# Shaping a minibinder against a Sphingomonas PilZ domain-containing protein

Target sequence: MSVRFQEPRLATELPAAMILDEGAPIEAALVNFSRHGFRLHVEGRYQAGETFRLEVAGWPRLVGRVIWSDKGRIGCLFDEPPSGKVFTAMCASATGFDRAAF

Starting binder sequence: SKEDRDVVKVLKMAIKANKINIKKAKKIAKEAKKAGDKEKYKRAKKELKIAKRGLKRAKKLLKEQLKSMQ

The predicted pose of the binder on its target:
């Protein structure tokens, strides 16, 4: 049994950007997400409680909050979770091409 | 509404992403077959089916969304 943030989760590695306040976009990878949370692979250390804008191509503007940070990984919650309709569309856009299989 | 516009934008990206993945999976399958790599070929064909199914679903969802906005 493997439940990380919220069920269901899509295992994906989508290009993403993490944008702190007035900072330049930081390149990241969106590893997985649920209706209420997500995990990023991103360089650096971040404090729990920090907020940032999450950018994924085609997605609406989303604000994340760091829950934990561990050597290139952060676990996050959405400050304002997407609606069910938007979440369904986000799932459809996260195709999950399994690069590890190749 | 903003929500309706967000959904359309995300679904259009979903269509684009699945089309890209179809092309990638076909290319990998072709190369794997030429190299005699049966395991890679099987995995590429599986990814191709997933991407084709995803494209069909994304197109269906977009059509339904646009109809609901008329």
């Amino acid at each position: 049994m493997s439940v990380r943030f919220q069920e269901p989760r899509l295992a994906t590695e989508l290009p993403a950007a993490m944008i702190l306040d007035e900072g330049a976009p930081i390149e990241a990878a969106l590893v997985n997400f649920s209706r209420h949370g997500f995990r990023l692979h991103v360089e650096g250390r971040y404090q729990a409680g920090e907020t940032f804008r999450l950018e994924v191509a085609g997605w609406p503007r989303l604000v994340g909050r760091v829950i934990w940070s561990d050597k290139g990984r952060i676990g996050c919650l959405f400050d304002e979770p997407p609606s069910g309709k938007v979440f369904t569309a986000m799932c459809a856009s996260a195709t999950g091409f399994d690069r590890a299989a190749f | 509404s903003k929500e309706d516009r967000d959904v359309v934008k995300v679904l259009k990206m979903a269509i684009k992403a699945n089309k890209i993945n179809i092309k990638k999976a076909k290319k990998i399958a072709k190369e794997a077959k030429k190299a005699g790599d049966k395991e890679k070929y099987k995995r590429a064909k599986k990814e191709l089916k997933i991407a084709k199914r995803g494209l069909k679903r994304a197109k269906k969802l977009l059509k339904e969304q646009l109809k609901s906005m008329q």

Our target is a PilZ domain-containing protein from Sphingomonas. Its site spans a loop from Ala57 to Pro60, a helix around Ala89, and a tail bearing Phe97 and Phe102. The binder lays two helices against it.

Every structure and binding effect here is a model's prediction, and none is an experimental finding. At each step we make replacements in the binder and compare the result with the baseline, the best design so far.

## Valine 10 to isoleucine, methionine 13 to phenylalanine

Predicted binding is improved, and this becomes the baseline. In the first helix, Ile10 keeps valine's contacts with target Trp59, Ala89 and Met90 and adds Pro60. Phe13 lies against target Ala57 and Gly58, as methionine did. Fuller hydrophobic packing may explain the gain, though we cannot credit either replacement alone.

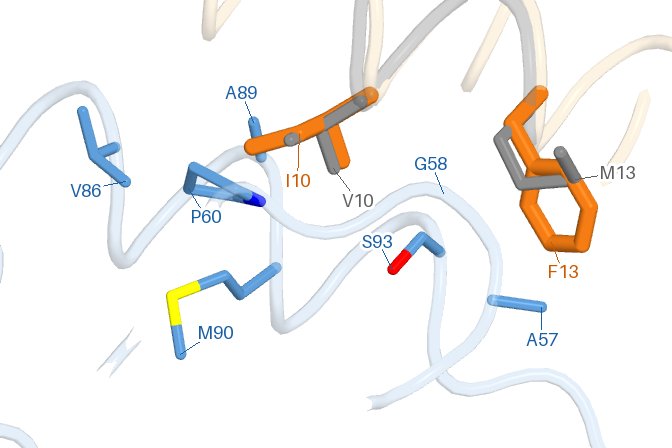
Valine 10 to isoleucine and methionine 13 to phenylalanine near target Ala57, Pro60 and Met90, with old side chains gray, new ones orange and target residues blue. Each close-up shows one of several predicted models, with close polar atoms joined by dashes; the description keeps to bonds found in a majority of the models.

## Lysine 9 to glutamate, leucine 61 to phenylalanine, glutamine 65 to proline

This variant is far less likely to bind, by the model, and we discard it. The original residues only graze target Gly58, Ala92 and Lys85, respectively, yet now no reliable pose emerges. Proline may disrupt the second helix.

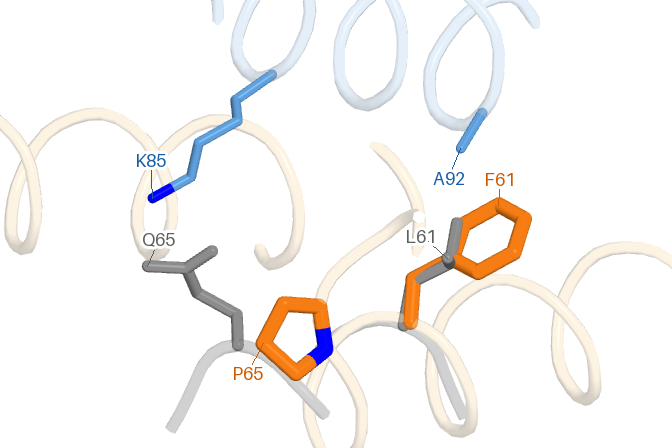
Leucine 61 to phenylalanine and glutamine 65 to proline, overlaid on the earlier pose near target Ala92 and Lys85.

## Isoleucine 28 to valine, arginine 43 to valine

Predicted binding is sharply reduced, so the baseline stays. Ile28 rests on target Phe97 and Phe102, while Arg43 meets Phe102 and hydrogen-bonds to the target's Ala101 backbone. Neither valine holds a contact, probably for lack of reach.

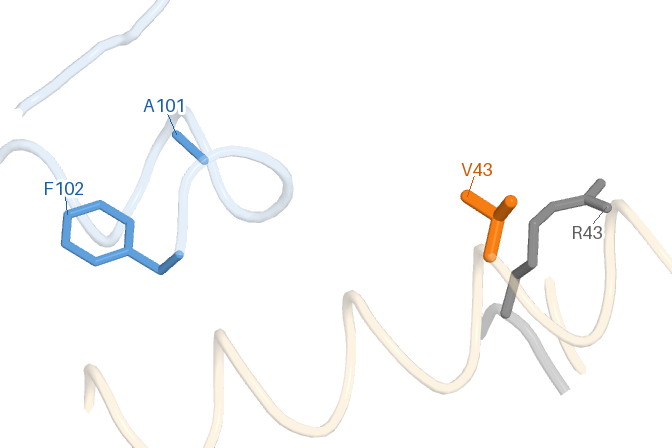
Arginine 43 to valine beside target Ala101 and Phe102.

## Isoleucine 10 to valine, lysine 24 to histidine, arginine 43 to serine

The combination is predicted to diminish binding and is dropped. Val10 gives up target Pro60 and Met90, His24 leaves Phe97, and Ser43 loses arginine's hold on the tail. Both ends of the interface appear to loosen.

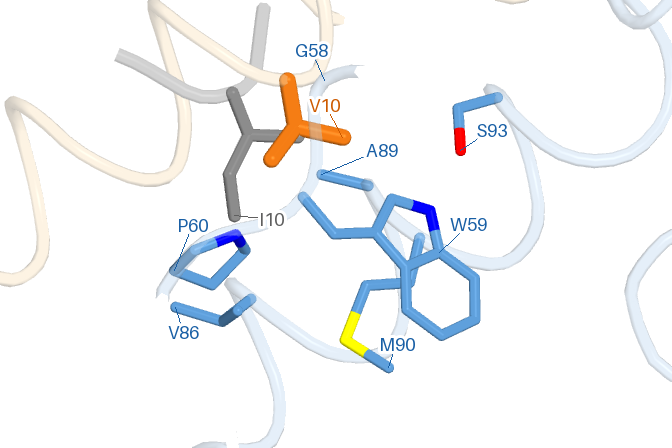
Isoleucine 10 to valine near target Trp59, Pro60 and Met90.

## Phenylalanine 13 to serine, glutamate 47 to methionine

Predicted binding is essentially unchanged, and we keep the baseline. Ser13 trades ring packing for a hydrogen bond to the target's Ala57 backbone, while Met47 loses target Phe102. New hydrogen bonds from binder Ile10 and Asn18 may help compensate.

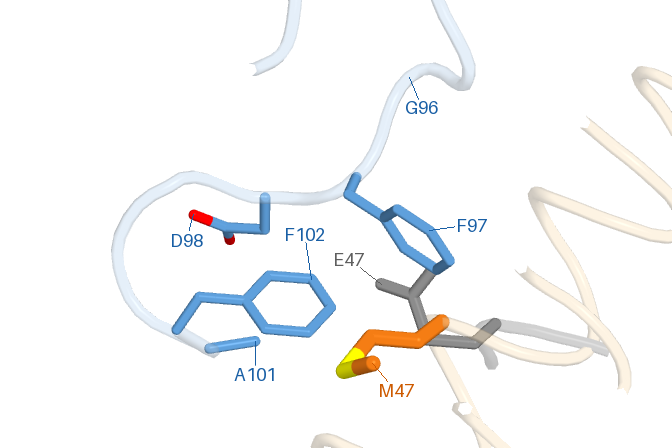
Glutamate 47 to methionine near target Asp98 and Phe102.

## Isoleucine 10 to glutamate, phenylalanine 13 to histidine, arginine 43 to aspartate

Predicted binding is greatly reduced, and we reject the set. With no dependable pose, we can only infer why: glutamate brings charge to the hydrophobic patch around target Trp59, and aspartate cannot reproduce arginine's long reach to the tail.

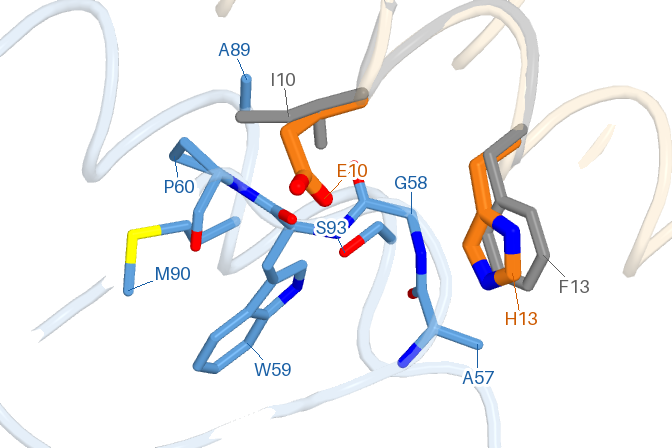
Isoleucine 10 to glutamate and phenylalanine 13 to histidine, overlaid on the earlier pose near target Ala57 and Trp59.

## Aspartate 6 to glutamate, phenylalanine 13 to lysine

The pair is predicted to diminish binding substantially and is set aside. Glu6 still meets target Pro60, but Lys13 loses Ala57, and binder Ile10 slips off target Trp59 and Met90. The disturbance seems to spread to neighboring packing.

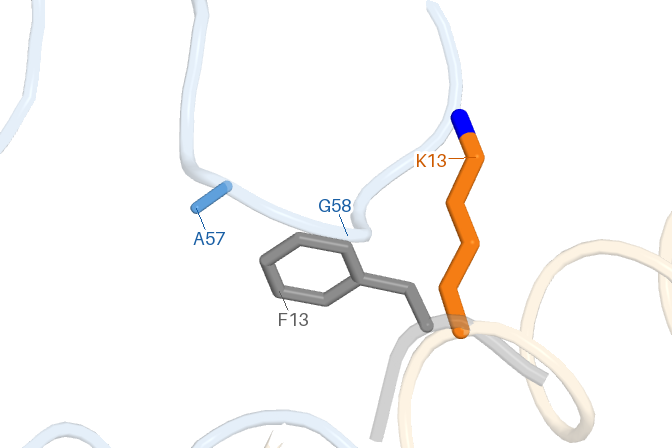
Phenylalanine 13 to lysine beside target Ala57 and Gly58.

## Asparagine 18 to leucine, alanine 25 to threonine, glutamate 47 to asparagine

Predicted binding is about the same, so the baseline holds. Leu18 picks up target Gly96, while Thr25 loses Phe97 and Asn47 loses Phe102. Gain and loss may offset each other.

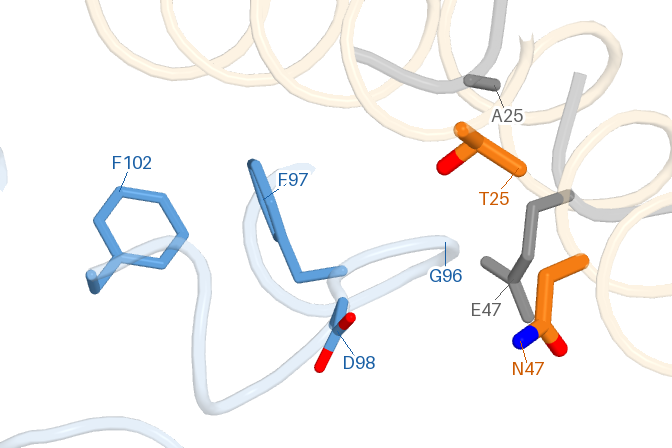
Alanine 25 to threonine and glutamate 47 to asparagine near target Phe97 and Phe102.

## Lysine 9 to arginine, lysine 24 to leucine, glycine 54 to alanine

This design is more likely to bind, by the model, and becomes our baseline. The contacts explain little: Arg9 still grazes target Gly58, Ala54 brushes Thr95, and Leu24 has no stable partner. Removing lysine may ease repulsion from target Arg99, and alanine may steady the second helix.

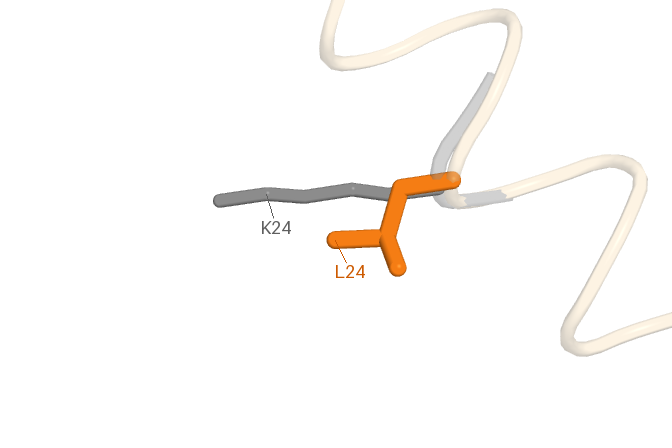
Lysine 24 to leucine, with the old binder overlaid on the new pose and no target residue close enough to draw.

## Phenylalanine 13 to methionine, arginine 57 to leucine

Predicted binding is reduced, and neither replacement stays. Met13 keeps target Gly58 but loses Ala57, and Leu57 only skims target Ala92, where arginine packed. Both losses may contribute.

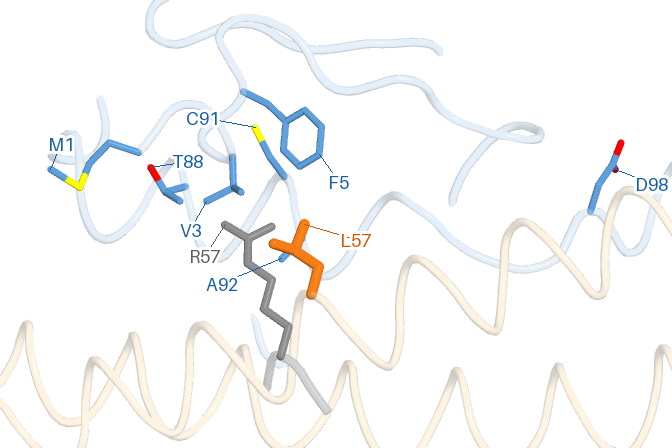
Arginine 57 to leucine near target Thr88 and Ala92.

## Isoleucine 10 to methionine, glutamine 65 to histidine

The model finds this variant less likely to bind, so we pass on it. Met10 meets the same target residues as isoleucine, and His65, like glutamine, grazes target Lys85. With contacts elsewhere both gained and lost, the cause is unclear.

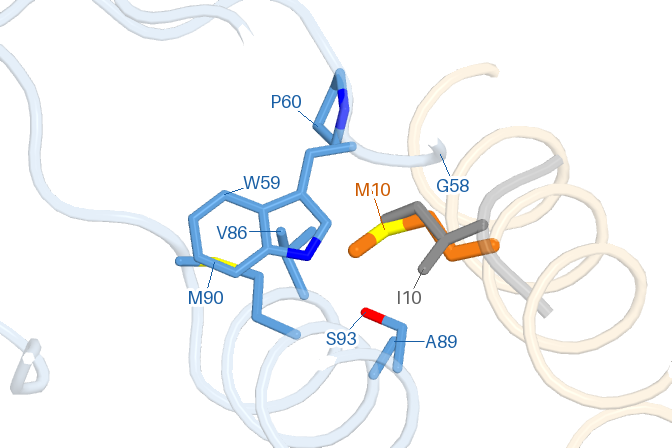
Isoleucine 10 to methionine near target Trp59, Ala89 and Met90.

## Glutamate 3 to phenylalanine, alanine 54 to serine

Predicted binding is strongly reduced, leaving the baseline in place. Glu3 hydrogen-bonds to target Ser83 and lies against Lys85; phenylalanine merely brushes Ser83 and Val86. Ser54 still grazes target Thr95, so the lost polar contact is the likelier cause.

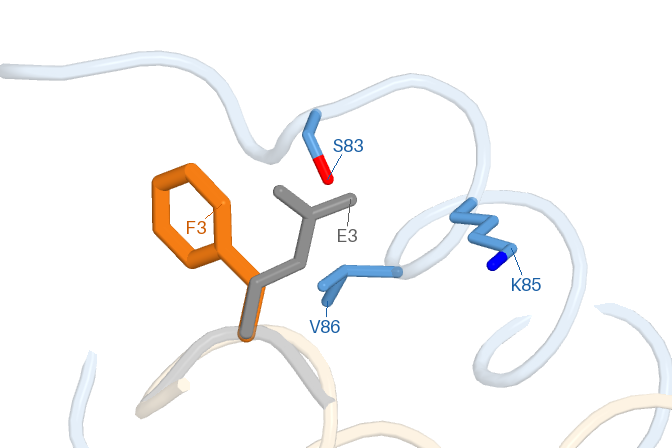
Glutamate 3 to phenylalanine beside target Ser83 and Lys85.

## Leucine 11 to tryptophan, lysine 46 to phenylalanine

These replacements are predicted to diminish binding markedly, and we discard them. Trp11 extends beyond target Ala89 to Ala92 and Ser93, but binder Ile10 loses target Trp59 and Met90. The bulky ring may pry the helix away. Position 46 has no lasting contact either way.

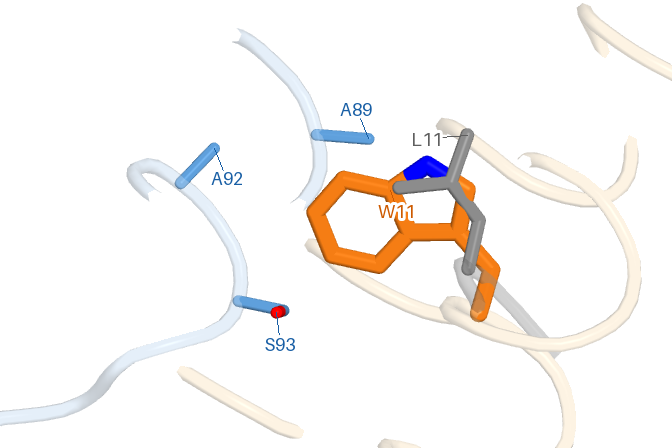
Leucine 11 to tryptophan against target Ala89, Ala92 and Ser93.

## Glutamate 3 to isoleucine, isoleucine 50 to proline, arginine 57 to alanine

Predicted binding is reduced, and the baseline stands. Ile3 touches target Ser83 but cannot hydrogen-bond through its side chain, and the shortened position 57 loses target Ala92. Pro50 may also strain the second helix.

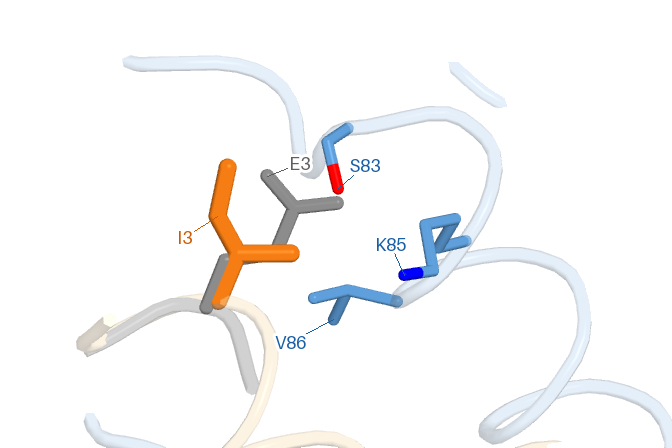
Glutamate 3 to isoleucine beside target Ser83 and Lys85.

## Asparagine 18 to serine, isoleucine 50 to lysine

The pair is predicted to boost binding, and we carry both forward. Where isoleucine only skimmed the target's tail, Lys50 hydrogen-bonds to the Gly96 backbone, a plausible source of the gain. Position 18 lacks a stable contact before and after. Binder Gln65 also gains a hydrogen bond to target Lys85.

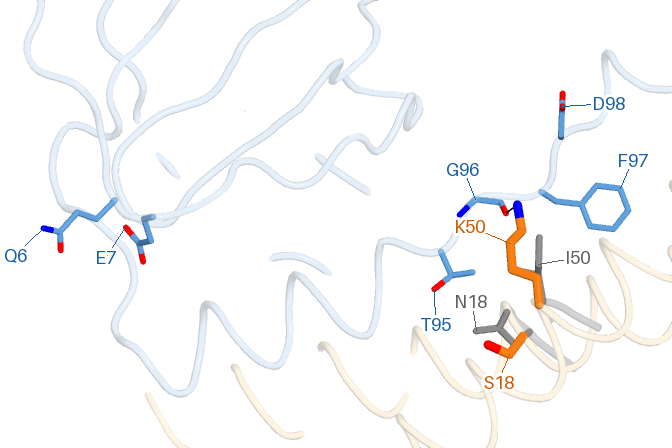
Isoleucine 50 to lysine and asparagine 18 to serine near target Thr95 and Gly96.

## Asparagine 21 to tryptophan, glutamate 47 to phenylalanine

Predicted binding is reduced, so we keep the baseline. Trp21 adds target Gly96, but Phe47 forfeits glutamate's hydrogen bond to the target's Asp98 backbone. Binder Leu24, Ala25 and Ile28, which cover target Phe97 in this baseline, all lose it, perhaps displaced by the new rings.

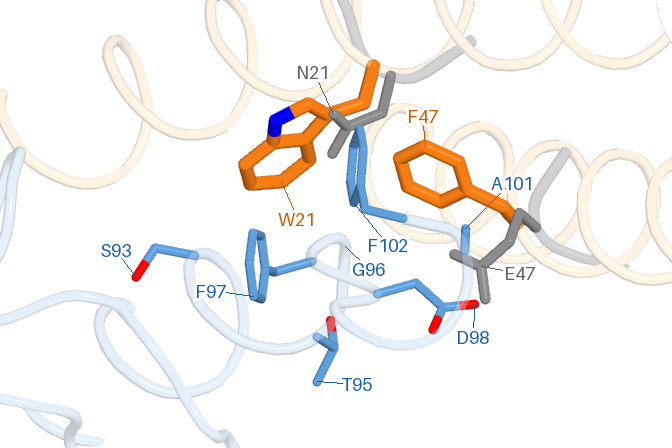
Asparagine 21 to tryptophan and glutamate 47 to phenylalanine around target Phe97 and Asp98.

## Arginine 9 to lysine, glutamate 47 to lysine

This variant is less likely to bind, by the model, and is dropped. Position 9 still grazes target Gly58. Lys47 turns a like-charge encounter with target Asp98 into a salt bridge, yet the backbone hydrogen bond and much of the packing on target Phe97 disappear. Those losses apparently outweigh the better charge match.

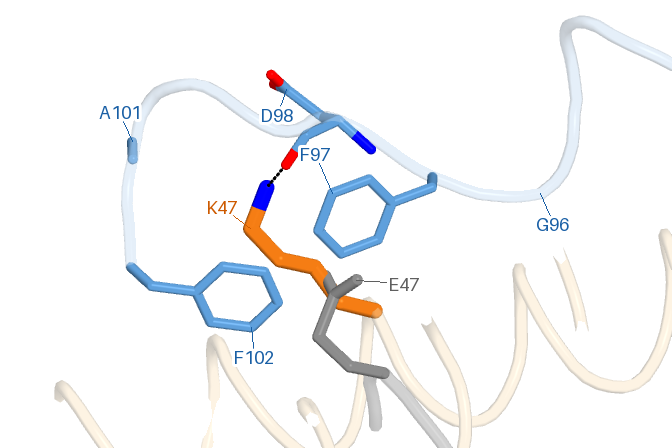
Glutamate 47 to lysine near target Phe97 and Asp98.

## Isoleucine 10 to glutamine, glutamate 47 to serine, arginine 57 to glutamine

Predicted binding is severely reduced, and the set is rejected. No trustworthy pose remains. All three original residues pack against the target, and polar glutamine is probably a poor partner for the patch around target Trp59.

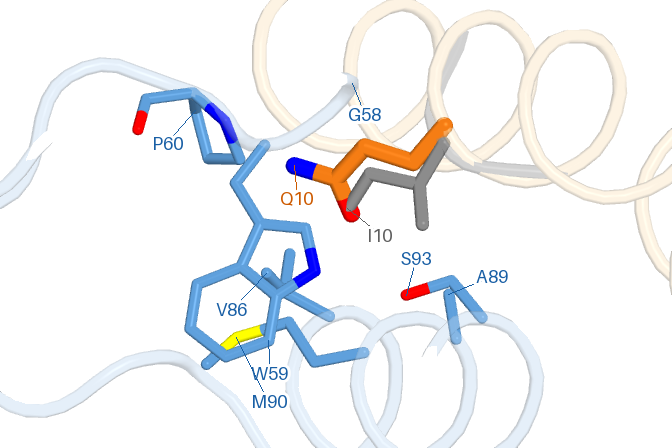
Isoleucine 10 to glutamine, overlaid on the earlier pose near target Trp59 and Met90.

## What this target wants

The best design carries Arg9, Ile10, Phe13, Ser18, Leu24, Lys50 and Ala54. Its predicted binding is greatly improved over the start, and its interface is modelled with confidence.

Final binder sequence: SKEDRDVVRILKFAIKASKINIKLAKKIAKEAKKAGDKEKYKRAKKELKKAKRALKRAKKLLKEQLKSMQ

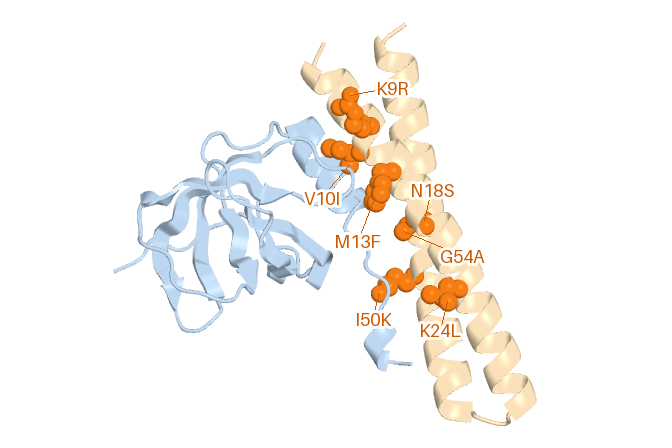
The final complex, with the target pale blue, the binder pale orange and side chains that differ from the start as orange spheres.

Because replacements always come in groups, each preference is an inference. The predictions favor two hydrophobic anchors. At one, binder Ile10 meets target Trp59, Pro60, Ala89 and Met90, flanked by binder Leu11 and Phe13, although serine appears tolerable at 13. At the other, binder Leu24, Ala25 and Ile28 cover target Phe97, with Ile28 also reaching Phe102.

Around these, the predictions favor polar side chains with reach: binder Glu3 for target Ser83, Asp4 for target Lys85, and Arg43, Glu47 and Lys50 for the backbone of the target's tail. Position 47 seems more forgiving in an earlier baseline. Binder Arg57 adds packing on target Ala92.

They disfavor polar residues at binder position 10, short ones at 43, hydrophobic ones at 3, large rings at 11 and 21, and proline in the second helix. Above all, they argue against adding a contact at the expense of packing on target Trp59 or Phe97.